Interviewer: The target is the bacterial large ribosomal subunit protein uL22, with this sequence: MEEQDIISRAVSKYIRIAPQKCQLVADLIRERYVGEALTILRFSKKKKASSIVEKVLKSAIANAQQKVPNIDVDNLYISTIFVNHGPQMKRFRARAMGRAARIIKRTSHVLISLEERKGRA

The starting minibinder has this sequence: HHEEEEEEEEEEEMYLFLIIGAAFAIELAKKGEADISEVEEAETEEEMYKALSKIVKEHPDEFREFLEELENQ

Folding the sequences together gives this model.
Amino acid sequence: MEEQDIISRAVSKYIRIAPQKCQLVADLIRERYVGEALTILRFSKKKKASSIVEKVLKSAIANAQQKVPNIDVDNLYISTIFVNHGPQMKRFRARAMGRAARIIKRTSHVLISLEERKGRA
Amino acid sequence: HHEEEEEEEEEEEMYLFLIIGAAFAIELAKKGEADISEVEEAETEEEMYKALSKIVKEHPDEFREFLEELENQ
């Protein structure tokens, strides 16, 4: 129903970050105006999950501005954010004497869709 | 490898607090229960941390409920 108003999308695939970390960030910004989401993510550059989600969000904003050059960014709304599992990566790491520990690094795919919602001014 | 991993975990927890706290502060402002001017004006991580900590300390039960809602999603 609301998909008919989608202005733009952005996707990032094969992110080398656990989906659970990306999902937390996604849940915090889902169904918010992009200004609110950017405030939530403002100091995220030192944490990869939120930094990557911020990158995807900024790409979606730029795509919207490219499609509608005079769009008011304050009216952009995050209607959809999906975090999907990507391929797993296995890593070996030595531990205490005579013992090996298997480390599994998970990856994620993140998609953001933006709508225009003119109701805020 | 212990010390490096612990330092990274502590940094991650701090930045997670900044992100979660900002979302919480925005929710309170929408309800008219908090003034988030300091959050919006913060230019450094330290300023943001102080602003968010003040809001969380003033609304501890609401913050706990916010965290529970995140875990149930």
């Amino acid at each position: 129903m609301e998909e008919q108003d989608i202005i733009s999308r952005a996707v990032s695939k094969y992110i080398r970050i656990a989906p659970q970390k990306c999902q937390l960030v996604a849940d915090l910004i889902r169904e918010r105006y992009v200004g609110e989401a950017l405030t939530i993510l403002r100091f995220s550059k030192k944490k990869k999950a939120s930094s990557i989600v911020e990158k995807v969000l900024k790409s979606a904003i730029a795509n919207a501005q490219q499609k509608v050059p005079n769009i008011d960014v304050d009216n952009l709304y995050i209607s959809t954010i999906f975090v999907n599992h990507g391929p797993q990566m296995k890593r070996f790491r030595a531990r205490a004497m005579g013992r090996a520990a298997r480390i599994i690094k998970r990856t994620s795919h993140v998609l953001i869709s933006l709508e225009e919602r003119k109701g805020r001014a | 490898h212990h010390e490096e991993e612990e330092e990274e975990e502590e940094e991650e927890e701090m930045y997670l607090f900044l992100i979660i706290g900002a979302a919480f502060a925005i929710e309170l402002a929408k309800k008219g229960e908090a003034d988030i001017s300091e959050v919006e004006e913060a230019e450094t991580e330290e300023e943001m941390y102080k602003a968010l900590s003040k809001i969380v300390k003033e609304h501890p039960d609401e913050f706990r409920e916010f965290l529970e809602e995140l875990e149930n999603q």

Designer: All structures and binding outcomes here are computed predictions, not measurements.

Interviewer: Would changing the binder by I19M disrupt binding?

Designer: No, it is predicted to enhance binding. In helix 1, I19 only grazes target L28, I40 and S50, whereas M19 packs against V25, I40 and S50. The longer, flexible side chain probably fills this largely nonpolar patch better. This becomes the best design so far, the base for further changes.

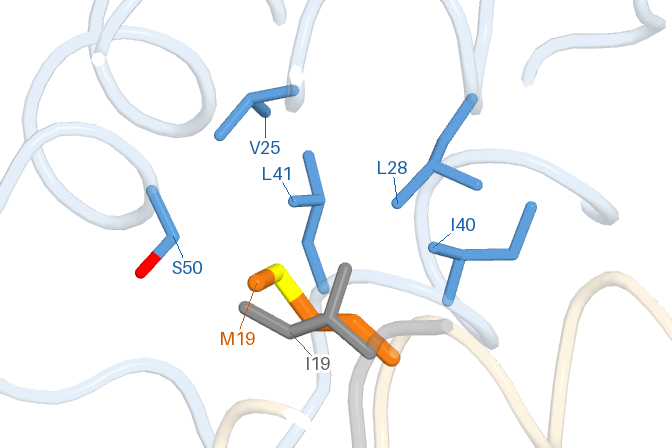
I19M beside target V25, L28, I40, L41 and S50, with the old side chain gray, the new one orange and target residues blue. Throughout, dashed lines are the polar contacts of just the one model drawn; the discussion ignores those that don't recur across predictions.

Interviewer: Would A22V, E27D and E45P likely compromise the binder's hold?

Designer: Unlikely; the modelled hold tightens. In helix 1, the bulkier V22 adds target T39 to the I40 contact alanine makes, and D27 keeps the salt bridge to target R32. P45, in helix 3, rests on target F43 as glutamate does, and its nonpolar ring may suit that aromatic partner better. No single change can take the credit, and all three carry forward.

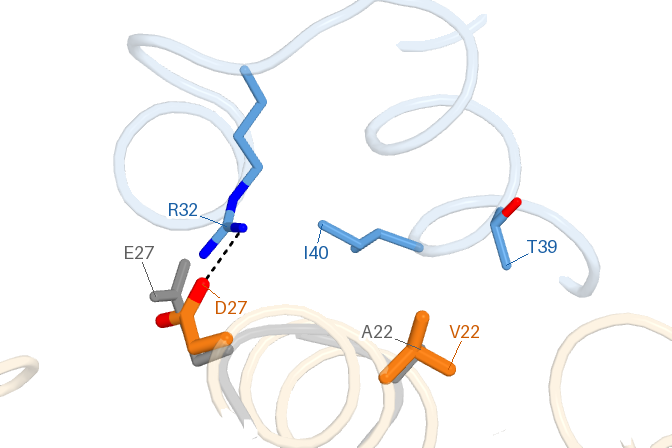
A22V and E27D with target R32, T39 and I40.

Interviewer: Do D27S, E41T and M48G do anything to binding?

Designer: Yes, they greatly weaken predicted binding. Uncharged S27 gives up the salt bridge to target R32, and G48 has no side chain to replace methionine's packing on target R42 and F43. Position 41 only brushes R42 either way, so the other two changes are likelier causes.

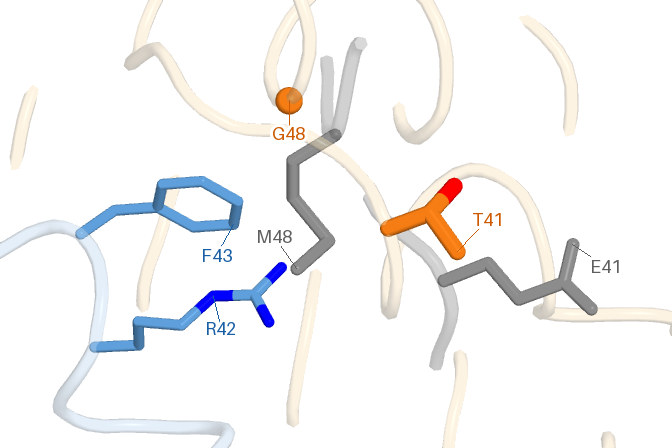
M48G and E41T with target R42 and F43.

Interviewer: Summarise the binding consequence of D27E, E41A and P45E.

Designer: Reduced binding, in the prediction. E27 still pairs with target R32, and E45 still lies on target F43. But A41 loses its light touch on target R42, and binder V39 and E40 lose their backbone hydrogen bonds to that arginine. The seating of helix 2 may suffer, so I discard this mutant.

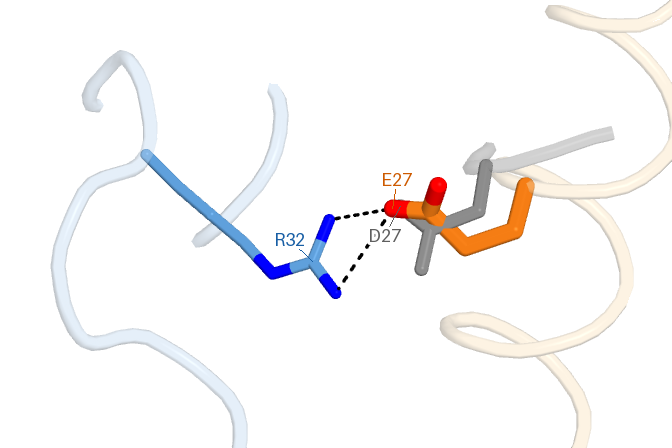
D27E with target R32.

Interviewer: Do E12D, Y15A, F63Y and E65A confer improved recognition?

Designer: Yes, predicted recognition improves, and the binder shifts position. A15 gives up tyrosine's packing on target F43 and K45, while the salt bridge from loop position 12 moves from target K48 to K45. Binder E11 leaves K45 to pack on target K48 and hydrogen-bond to the backbone of target A49, and binder E10 makes a backbone hydrogen bond to K48. Removing the large ring may let this acidic loop settle against the lysines, though no change is isolated. Positions 63 and 65 make no lasting contact. This is now the best design so far.

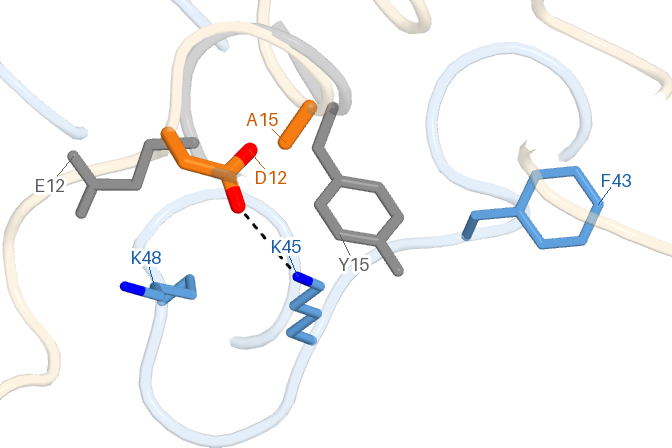
E12D and Y15A with target F43, K45 and K48.

Interviewer: Would V22L, E40M and T44N disrupt binding?

Designer: Yes, predicted binding suffers. L22 meets the same target T39 and I40 as valine, and position 44 still skims target F43. M40 trades a backbone hydrogen bond to target R42 for packing on T39. The acidic loop also loses its contacts with target K48 and A49, which a new salt bridge from binder E11 to target K47 apparently cannot offset.

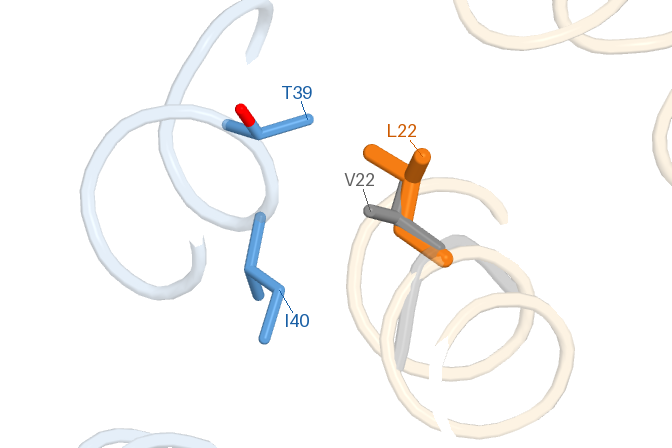
V22L with target T39 and I40.

Interviewer: Would E7Q, K30V and T44F likely compromise the hold?

Designer: Yes, severely: the prediction yields no reliable bound arrangement. K30V removes the charge that pairs with target E36, a plausible cause even though the lysine also sits near positive target R32. Binder E7 has no lasting contact to lose, and T44 only grazes target F43, though a large ring there might crowd it.

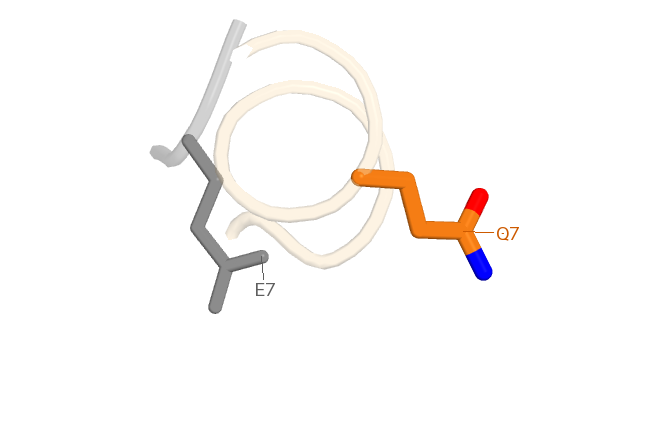
E7Q, with the mutant laid onto the earlier design's pose and no target residue close enough to draw.

Interviewer: Do V22A, A23K and P45L do anything to binding?

Designer: Yes, predicted binding falls sharply, again without a dependable placement. In the best design so far, V22 and A23 sit on target I40, and P45 on target F43. The starting design accommodates A22, so I suspect the long, charged K23 more, given its nonpolar neighbour. L45 may also contribute.

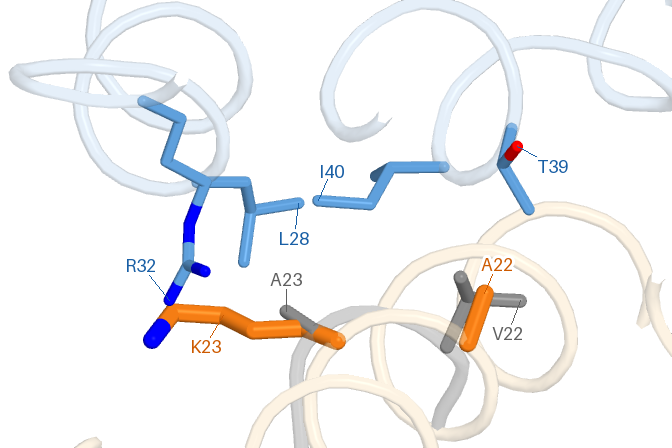
A23K and V22A with target L28, R32, T39 and I40.

Interviewer: What is the binding consequence of E7D, E8R and E40D?

Designer: Weaker predicted binding. Position 7 stays out of contact, R8 loses glutamate's faint touch on target R16 and I17, and D40 loses the backbone hydrogen bond to target R42. The binder shifts, and its loop releases target K48 and A49. A positive residue in that loop may be a poor match for so basic a surface.

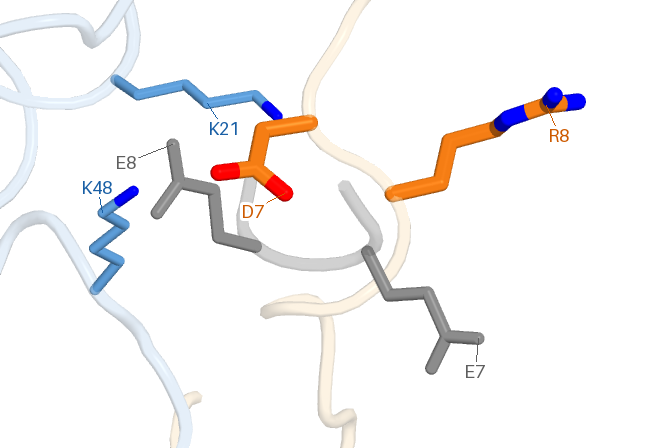
E7D and E8R with target K21 and K48, the old binder laid onto the new pose.

Interviewer: Do E13R, D27E and K50R improve recognition?

Designer: No, modelled recognition worsens. Binder positions 13 and 50 have no lasting contact before or after, and E27 retains the bridge to target R32. The binder moves and its loop lets go of target K48 and A49, but the changed residues' own contacts don't explain why.

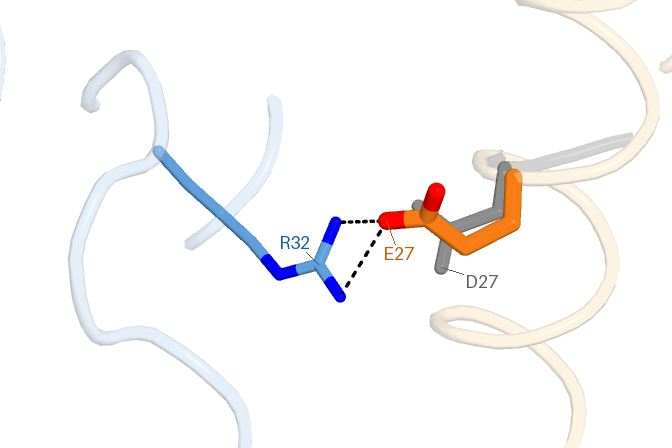
D27E with target R32.

Interviewer: Would E5D, E8D, I26P and M48V disrupt binding?

Designer: Yes, predicted binding is badly disrupted, with no credible placement. Proline probably distorts helix 1 where I26 packs on target E36 and I40. Valine may also be too short to replace M48 against target R42 and F43. The two loop changes keep their charge and have little contact to lose.

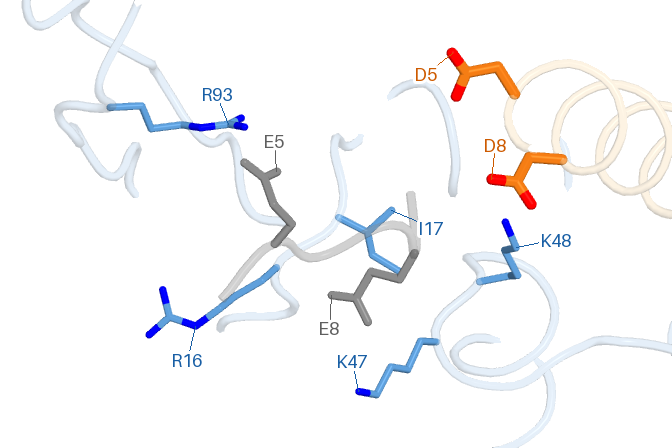
E8D and E5D with target R16, I17, K47, K48 and R93, the mutant laid onto the earlier design's pose.

Interviewer: Would H2E, D27E, E40M and P45D likely compromise the hold?

Designer: Yes, the computed hold is far weaker. E2 gains a salt bridge to target R102 where histidine has no lasting contact, and E27 keeps target R32. However, M40 exchanges its backbone bond to target R42 for packing on T39, D45 scarcely reaches target F43, and the loop loses target K48 and A49. The new charge pair seems a poor trade.

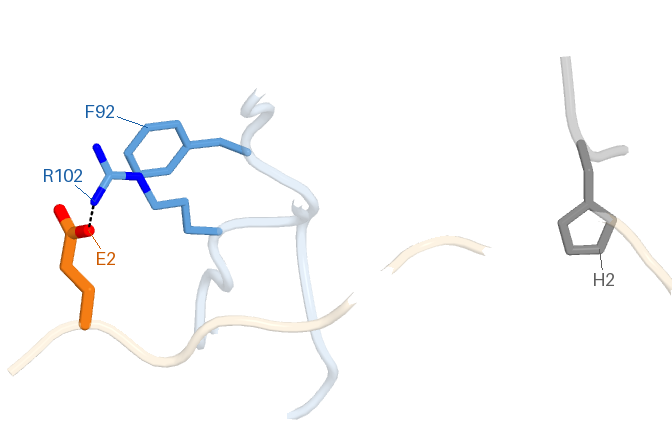
H2E with target F92 and R102, the old binder laid onto the new pose.

Interviewer: Do E11V, I20K, E41D and L70Y do anything to binding?

Designer: Yes, the prediction is weaker binding, in a shifted position. V11 lacks the carboxylate to reproduce glutamate's hydrogen bonds to target A49 and S50. Charged K20 only brushes target L24 and L28, where isoleucine packs on L28. In helix 4, Y70 keeps L28 but swaps L24 for target D27, and D41 slips away from target R42. Any of these could contribute.

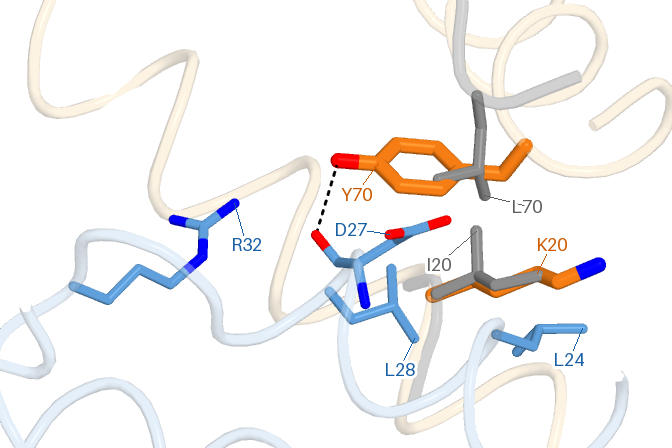
L70Y and I20K with target L24, D27, L28 and R32.

Interviewer: Summarise the consequence of E8M, I26L, E43L and P45N.

Designer: Greatly reduced predicted binding. L26 preserves the packing on target E36 and I40, and position 43 still grazes target F43. But polar N45 largely loses F43, M8 leaves target R16 and I17, and the shifted binder releases target K48 and A49. As with aspartate, a short polar residue at 45 may cover the ring poorly.

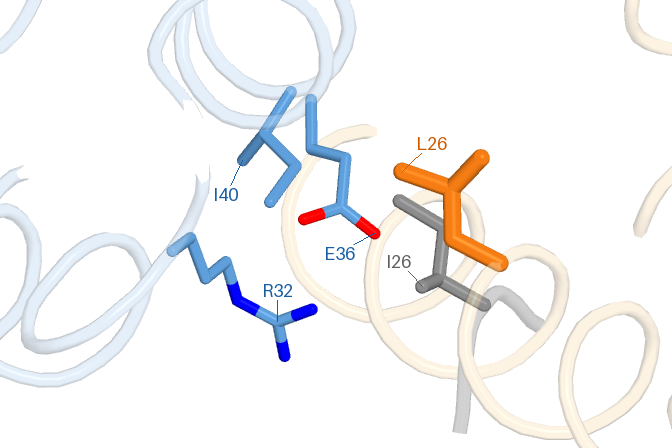
I26L with target R32, E36 and I40.

Interviewer: Does D27E alone confer improved recognition?

Designer: No; predicted recognition is essentially unaffected. Either acid bridges to target R32, so charge appears to matter more than length here. That suggests the earlier losses in mutants containing D27E stem from their other changes. I keep D27.

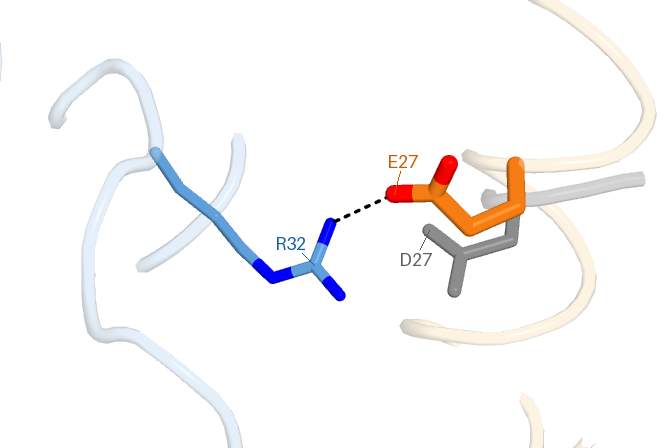
D27E with target R32.

Interviewer: Would E6W, E8D, I20V and I26F disrupt binding?

Designer: No, modelled binding looks about the same. W6 gains packing on target R16 and K105, while position 8 moves from grazing target R16 and I17 to grazing K21. V20 keeps target L28, and F26 keeps target E36 while trading I40 for T39. The binder shifts and loses target K48 and A49, so the new packing may compensate. Nothing carries forward.

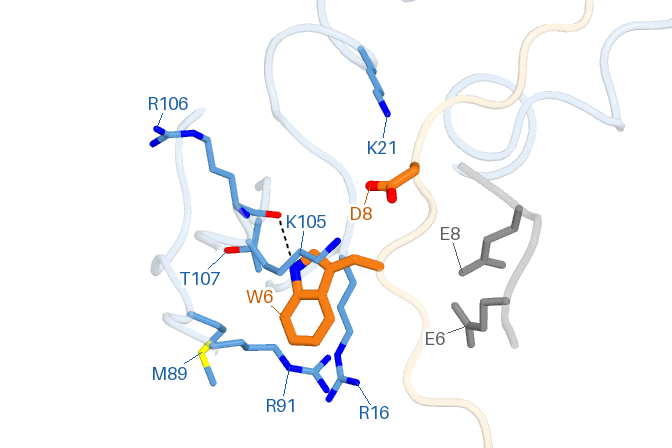
E6W and E8D with target R16, K21, M89, R91, K105, R106 and T107, the old binder laid onto the new pose.

Interviewer: Would I20V, I26T, L70F and Q73D likely compromise the hold?

Designer: Yes, the predicted hold weakens greatly. This time V20 loses target L28, and the smaller, polar T26 keeps target E36 but loses I40. F70 packs on target L24 and L28 as leucine does. D73 loses glutamine's contact with target D27, perhaps through repulsion, and the shifted loop releases target K48 and A49.

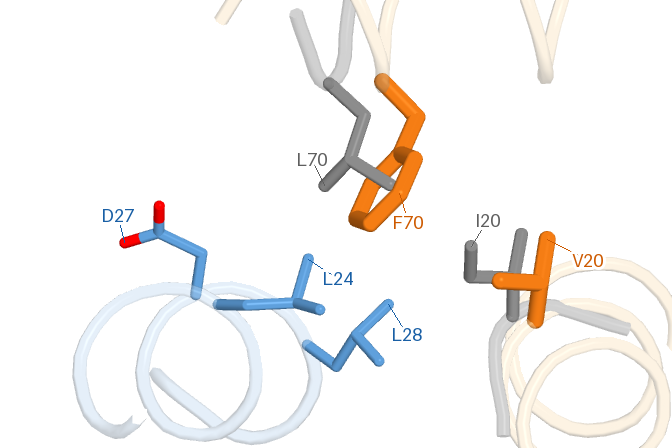
L70F and I20V with target L24, D27 and L28.

Interviewer: Which design comes out best overall?

Designer: The one carrying E12D, Y15A, I19M, A22V, E27D, E45P, F63Y and E65A. It is predicted to bind far better than the start, with a confidently modelled interface. Its sequence is: HHEEEEEEEEEDEMALFLMIGVAFAIDLAKKGEADISEVEEAETPEEMYKALSKIVKEHPDEYRAFLEELENQ

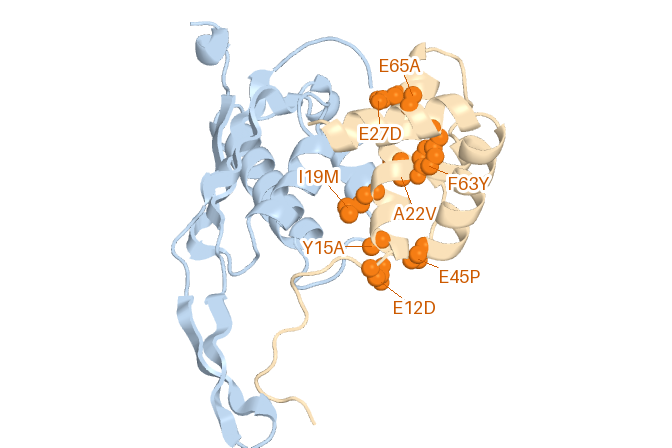
The final complex, with the target pale blue, the binder pale orange and side chains that differ from the start as orange spheres.

Interviewer: What does this target want from a binder?

Designer: The predictions favor a nonpolar helix face against target I40, made of M19, V22, a small A23 and I26, with I20 and L70 covering target L28. Binder L18, P45 and M48 pack around target F43, while positions 39, 40 and 42 make backbone hydrogen bonds to target R42.

Around that, they favor complementary charges: either acid at 27 for target R32, lysine at 30 for target E36, and an acidic loop at 10 to 12 for target K45 and the stretch from K48 to S50.

They disfavor charge at binder positions 20 and 23, proline or threonine at 26, short polar residues at 45, a shortened side chain at 48, and changes that loosen the bonds to target R42. Those warnings come from combined changes, so they remain inferences; only the benefit of M19 and the tolerance for either acid at 27 rest on single changes.